How does a small helical protein hold on to a surface that is part grease and part charge? The site in question, on the UDP-N-acetylglucosamine transferase subunit ALG13 from Parabasalia, mixes methionines, leucines and aromatic rings with glutamates, lysines and an arginine. A binder has to cover the nonpolar parts without stranding polar groups away from water.

The target sequence: MGKTIVVTVGSTHFDALIKIIDSEEFINEAKKQGYDNIIAQIGAFEGEIKNLKNYQKYMKPNEMKESFAKADLVIGHAGAGTIMEVMALGKPLIVVVNDILMENHQTELASRLKEEGIITMSTTKQFMETFKQGNFDGHKLTMNAAPFVHKMDVYFQG

The starting design, a 67-residue minibinder with four helices: MFEELIEILAEAAEVNEEAEPLVELLRALREGDIEGMLEVLERYKDKDPEIARYVEKMRRVIERARQ

Co-folded model of the target and the binder:
Amino acid sequence: MGKTIVVTVGSTHFDALIKIIDSEEFINEAKKQGYDNIIAQIGAFEGEIKNLKNYQKYMKPNEMKESFAKADLVIGHAGAGTIMEVMALGKPLIVVVNDILMENHQTELASRLKEEGIITMSTTKQFMETFKQGNFDGHKLTMNAAPFVHKMDVYFQG
Amino acid sequence: MFEELIEILAEAAEVNEEAEPLVELLRALREGDIEGMLEVLERYKDKDPEIARYVEKMRRVIERARQ
Repeated sequence: MGKTIVVTVGSTHFDALIKIIDSEEFINEAKKQGYDNIIAQIGAFEGEIKNLKNYQKYMKPNEMKESFAKADLVIGHAGAGTIMEVMALGKPLIVVVNDILMENHQTELASRLKEEGIITMSTTKQFMETFKQGNFDGHKLTMNAAPFVHKMDVYFQG
Repeated sequence: MFEELIEILAEAAEVNEEAEPLVELLRALREGDIEGMLEVLERYKDKDPEIARYVEKMRRVIERARQ
């Protein structure tokens, strides 16, 4: 059974990214890398989806959580809440920013996380080059789970 | 309850848009340091009053666990 990519742009417009992930080039490259399943939350995208098989505009919170839990890779917009949730689950994350946008807190956040070595950062223009390089497991939050799990058990035994 | 902590952190990240608080929270999360997460939120509360409610939420989680 192949690996799963979850793509999310939240409820926002990120048409450039949606068009990229709906392209034959992306889907063929994903399959080449072993990702046979792509689940996409396309947000406010109003265009025609030609190639993606599993997409919807919006996902309920539980549905999104279940999707992230299944993901072997997440490709997402630079939303800070999304980034925190995906990274807390220990999933590899590619954060894609729009090339045209002026520098803002979301671009600064993604740049800082890239410097920490815990995400992959790309732009819409560079995305396919970034994705073809692969090796996303090396850019994820690797937690020392034992102390954290133990502390959580103690804190929540009530 | 782990989901409750993730929700607190995710909501705080949406409120405080500066990168440094989020990076510090993720470093603490990496080490399983719940007390450290509270310390980060406490420090940034003075710069951004909206963080105060997440400090209070996290403090309550910790206090319940100690009982």

Every structure and outcome here is computed, and none is measured. Each step mutates the current lead, at first the starting design, and is ranked against it.

What happens with Ala10Arg + Asp33Val?

Prediction: The variant ranks far worse. In helix 1, the binder's Ala10 rests against target Met84, while loop residue Asp33 only grazes target Phe148. The mutant cannot be placed reliably on the target. A long, charged arginine may not fit where a methyl group sat, though the valine could also be responsible.

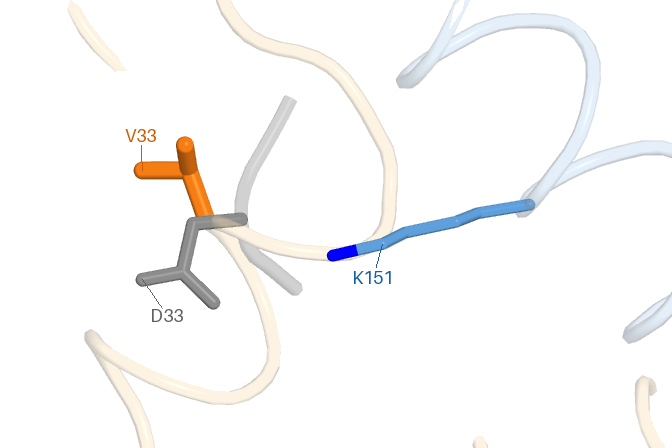
Asp33Val near target Lys151, overlaid on the lead's pose, with the old side chain gray, the new one orange and target residues blue. Only one of the repeated predictions is pictured each time, with dashes for its possible hydrogen bonds; the text follows the consensus of the predictions, so the two can differ.

How does Glu3Ile + Glu17Asp + Arg30Gln + Gly32Asp fare?

Prediction: Far worse, with no dependable binding arrangement. Isoleucine cannot keep Glu3's salt bridge to target Lys65. The other mutations shorten a contact with target His105, alter one with target Leu141 and replace a flexible loop glycine. Their effects cannot be separated.

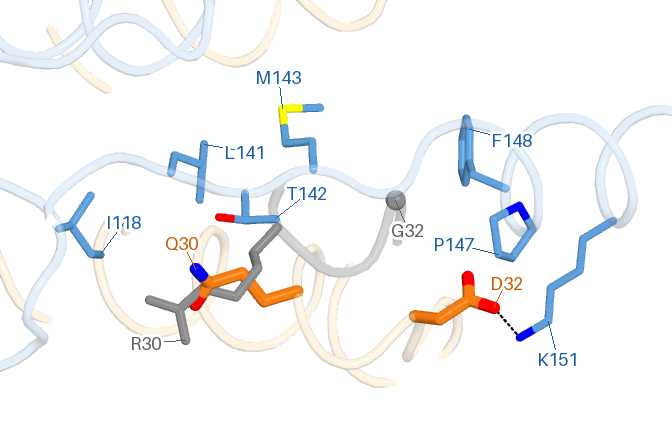
Arg30Gln and Gly32Asp, with target residues including Leu141, Thr142 and Phe148.

What about Ala10Ser + Glu20Asp?

Prediction: This pair ranks worse, and its placement is uncertain. Serine brings a hydroxyl to Ala10's nonpolar contact with target Met84. In helix 2, aspartate keeps Glu20's charge but may be too short for its salt bridge to target Arg112.

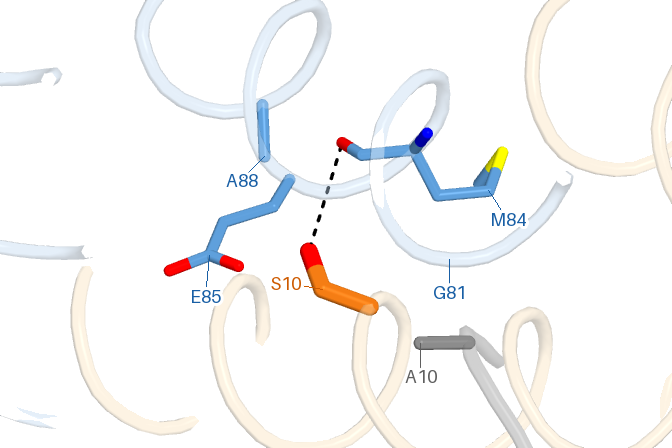
Ala10Ser beside target Gly81, Met84, Glu85 and Ala88.

What does Leu26Trp + Ala65His do?

Prediction: It ranks far worse. The binder's Leu26, in helix 2, nestles among target Met84, Met87, Leu113 and Ile118, whereas its Ala65, in helix 4, just brushes target Tyr155. No convincing complex emerges. Tryptophan crowding an occupied pocket is the likelier cause, though it is not tested alone.

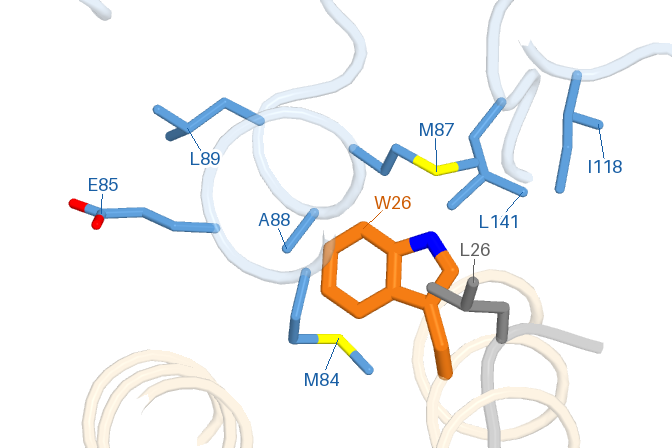
Leu26Trp overlaid on the lead's pose, with target residues including Met84, Met87 and Ile118.

Where does Leu5Met + Leu29His land?

Prediction: The result ranks worse. Leu5, in helix 1, has no lasting contact with the target, but Leu29, in helix 2, touches target Ala88, Leu141, Met143 and Phe148. Polar histidine plausibly suits these greasy neighbors poorly, although the model is too uncertain to show it.

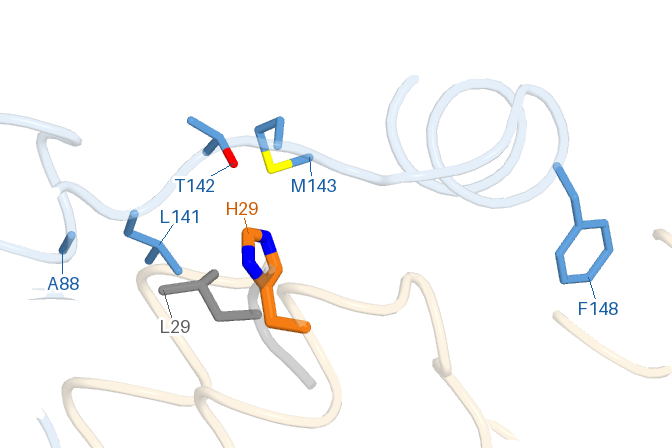
Leu29His among target Ala88, Leu141, Met143 and Phe148.

What comes of Phe2Tyr alone?

Prediction: It ranks better and becomes the current lead. Near the start of helix 1, Phe2 lay against target Phe148 and Met152. Tyrosine keeps the Phe148 contact, trades Met152 for Met143 and hydrogen-bonds to the backbone of target Ala88. The added hydroxyl seems to anchor the ring, outweighing the loss of the salt bridge from Glu3 to target Lys65.

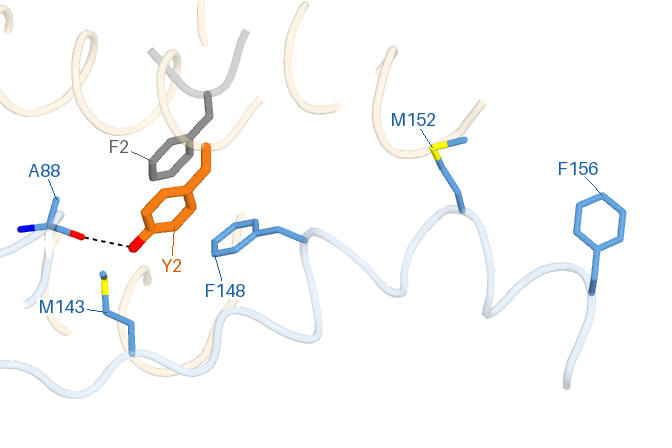
Phe2Tyr with target residues including Ala88, Met143 and Phe148.

How does Glu14Asp + Arg30Met compare?

Prediction: The ranking is far worse. In the lead, Glu14 of helix 1 touches target Gly81, while Arg30 of helix 2 leans on target Leu141 and shares a backbone hydrogen bond with target Asn144. The variant has no trustworthy pose. Aspartate's lower helix propensity or methionine's lack of a polar tip might matter.

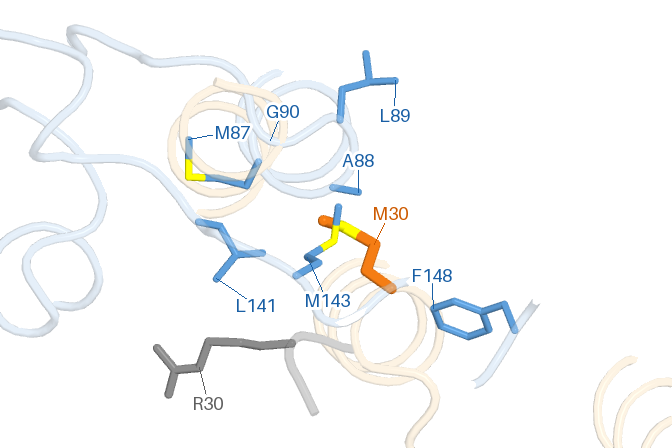
Arg30Met overlaid on the lead's pose, with target residues including Leu141, Met143 and Phe148.

What is the effect of Leu5Ile + Val23Ile + Glu24Gln + Arg30Gln?

Prediction: Together they rank better, and all four are carried forward. Gln30 preserves arginine's contacts and adds a hydrogen bond to the backbone of target Thr142. Ile23 meets target Arg112 as valine did, and positions 5 and 24 stay off the interface. Elsewhere, Leu26 gains target Leu141, and Arg27 no longer sits near the like charge of target Arg112. The new bond may help, but Arg30Gln also appeared in an earlier, far worse combination, so context matters.

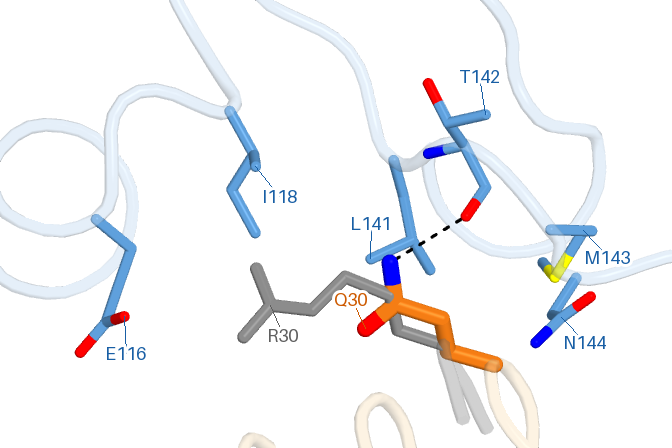
Arg30Gln with target residues including Leu141, Thr142 and Asn144.

And Leu22Gln + Arg66Tyr?

Prediction: This one ranks worse. In helix 2, Gln22 still touches target Met84 and Leu109, but offers an amide where leucine offered hydrocarbon, which probably costs water contacts without repayment. In helix 4, Tyr66 retains little of arginine's contact with target Tyr155. Leu25 also loses target Met84.

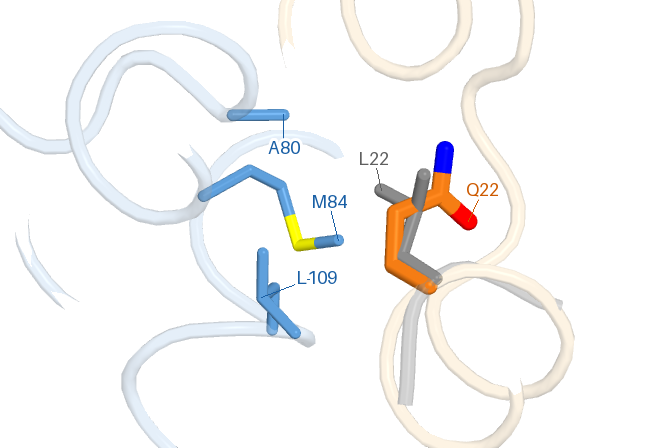
Leu22Gln beside target Ala80, Met84 and Leu109.

What follows from Glu14Tyr + Ile62Tyr?

Prediction: The ranking is about the same, so the lead stays. Glu14 touched target Gly81, and Ile62, in helix 4, touched target Tyr155. Neither tyrosine engages the target consistently. Gains elsewhere, including Leu26 against target Leu113, may offset the losses.

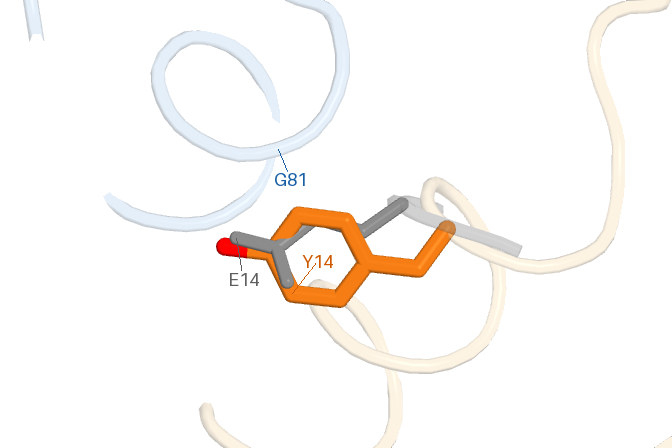
Glu14Tyr near target Gly81.

How does Glu31Pro perform?

Prediction: On its own, it ranks far worse. Glu31 ends helix 2, where its backbone hydrogen-bonds to target Lys151. Proline restricts the backbone and has no amide hydrogen, so it may distort this turn. The modelled complex is too doubtful to confirm that.

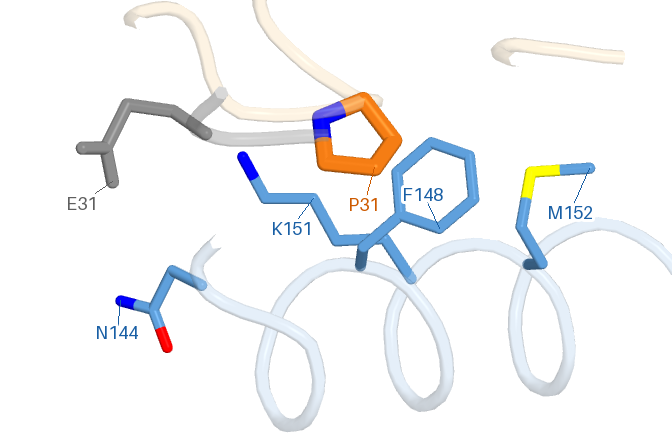
Glu31Pro overlaid on the lead's pose, near target Asn144, Phe148, Lys151 and Met152.

What does Leu25Ile + Leu29Glu bring?

Prediction: Far worse is how it ranks, with no credible docking. Both leucines belong to helix 2, Leu25 against target Met84 and Leu29 against target Ala88. Burying glutamate's charge is probably costly, in keeping with the histidine result at position 29, although isoleucine's different branching could contribute.

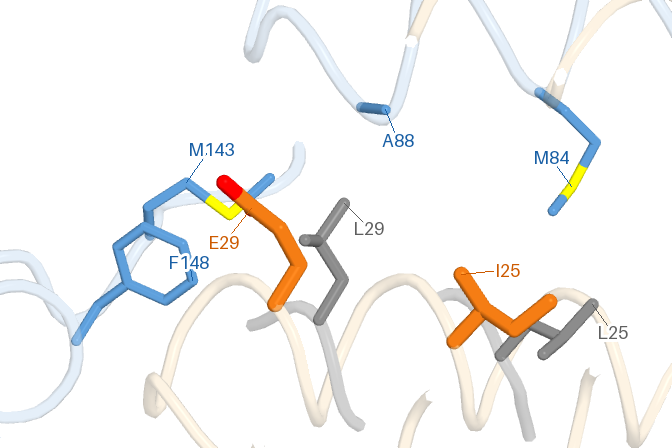
Leu25Ile and Leu29Glu overlaid on the lead's pose, with target Met84, Ala88, Met143 and Phe148.

How about Arg27Tyr + Met58Leu?

Prediction: The pair ranks better and takes over as the current lead. In helix 2, Arg27 formed a salt bridge with target Glu116. Tyrosine hydrogen-bonds to that glutamate and lays its ring against both it and target Leu141, apparently suiting a spot where polar and nonpolar surface meet. Ile5 also gains target Phe148. Position 58, in helix 4, stays clear of the target, though an effect on the binder's fold is possible.

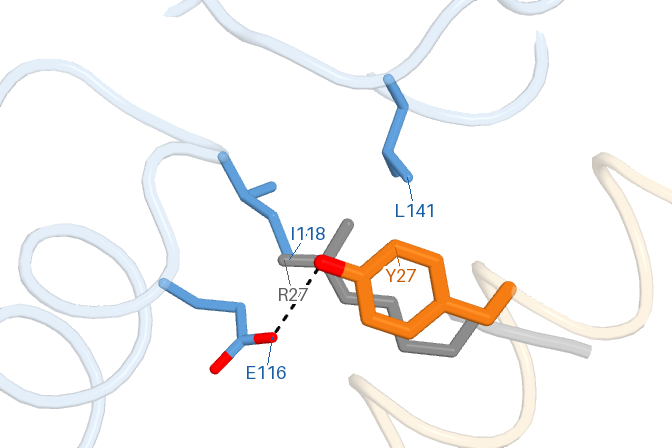
Arg27Tyr with target Glu116, Ile118 and Leu141.

What happens with Met1Phe + Ile5Leu?

Prediction: The design ranks worse. At the binder's N-terminus, Phe1 keeps methionine's contact with target Met152 and adds Phe156, while Leu5 still touches target Phe148. But the binder settles differently: Tyr2, Ile6 and Ala10 lose target Phe148, Ala88 and Met84, respectively. New contacts with target Leu89 and Val149 seem not to compensate.

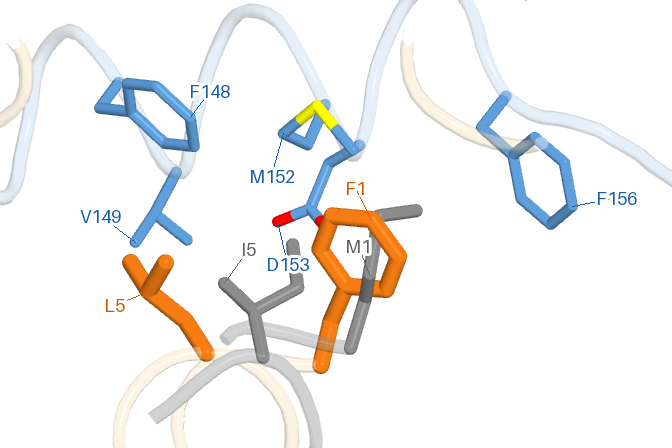
Met1Phe and Ile5Leu with target residues including Phe148, Met152 and Phe156.

Where does Leu25Phe leave the design?

Prediction: It ranks far worse. Leu25 pressed against target Met84, but phenylalanine finds no stable partner on the target. Ala10 loses Met84 too, and Glu17 lets go of target His105. Despite a few gains elsewhere, the bulkier ring appears to disturb how the first two helices sit.

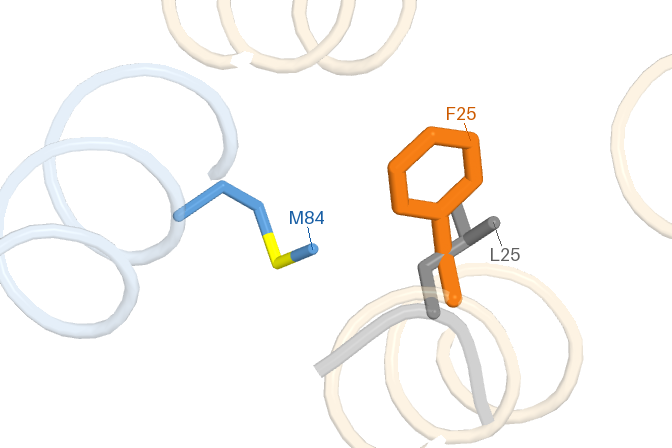
Leu25Phe near target Met84.

What does Glu7Asp + Glu17Gln do?

Prediction: This variant ranks better, and both mutations are kept. In helix 1, Asp7 maintains glutamate's salt bridge to target Lys65. In the following loop, Gln17 gives up Glu17's contacts with target His105 and hydrogen-bonds to the backbone of target Ala80, while Glu14 gains a bond to that of target Gly81. An amide can donate hydrogen bonds as a carboxylate cannot, which may help, but neither mutation is isolated.

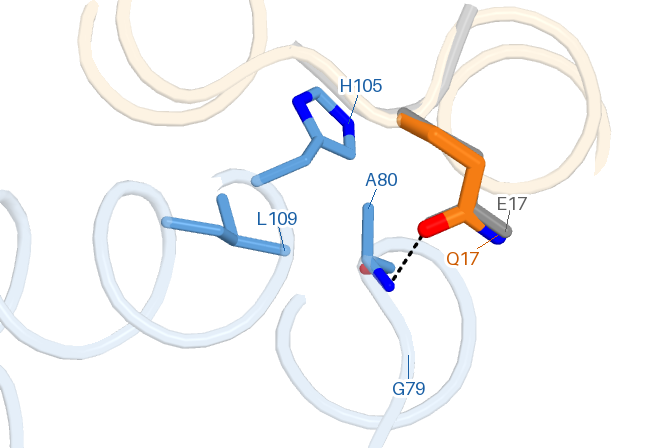
Glu17Gln with target Gly79, Ala80, His105 and Leu109.

How does Ile23Tyr fare?

Prediction: The outcome is a far worse ranking. In helix 2, Ile23 fits among target Arg112, Leu113, Glu116 and Ile118. Tyrosine gains a hydrogen bond to Glu116 but loses Arg112 and Leu113. Farther away, Gln17's bond to target Ala80 and Ile5's contact with target Phe148 disappear. The ring is probably too large for this space.

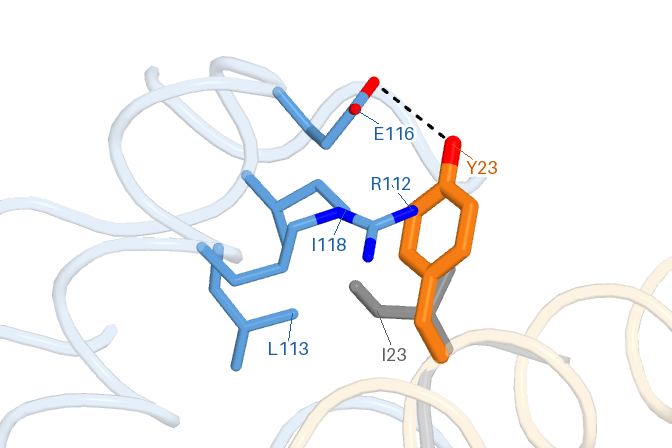
Ile23Tyr among target Arg112, Leu113, Glu116 and Ile118.

The best design overall carries Phe2Tyr + Leu5Ile + Glu7Asp + Glu17Gln + Val23Ile + Glu24Gln + Arg27Tyr + Arg30Gln + Met58Leu. It ranks far better than the start, and its interface is predicted with confidence.

The final sequence: MYEEIIDILAEAAEVNQEAEPLIQLLYALQEGDIEGMLEVLERYKDKDPEIARYVEKLRRVIERARQ

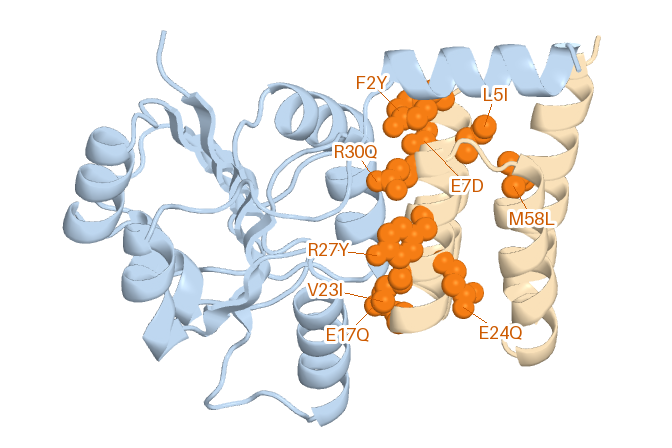
The final complex, with the target pale blue, the binder pale orange and the side chains that differ from the start as orange spheres.

So what does this target want? The predictions favor an aliphatic center: binder leucines 22, 25, 26 and 29 and a small Ala10, covering the patch around target Met84, Met87 and Ala88, with Ile23 against target Leu113 and Ile118.

Around that center, they favor side chains that can hydrogen-bond, often to the target's backbone. Binder Tyr2 pairs with target Ala88, Gln17 with Ala80, Gln30 with Thr142 and Tyr27 with the Glu116 side chain, though only Tyr2 is tested alone. Acidic binder residues 7, 20 and 31 meet target Lys65, Arg112 and Lys151.

The clearest things to avoid are aromatic rings at binder positions 23 and 25 and proline at 31. Paired mutations also argue, less firmly, against tryptophan at 26 and polar or charged groups at 10, 22 and 29. In these models, a new hydrogen bond tends to pay off when the nonpolar packing around it survives.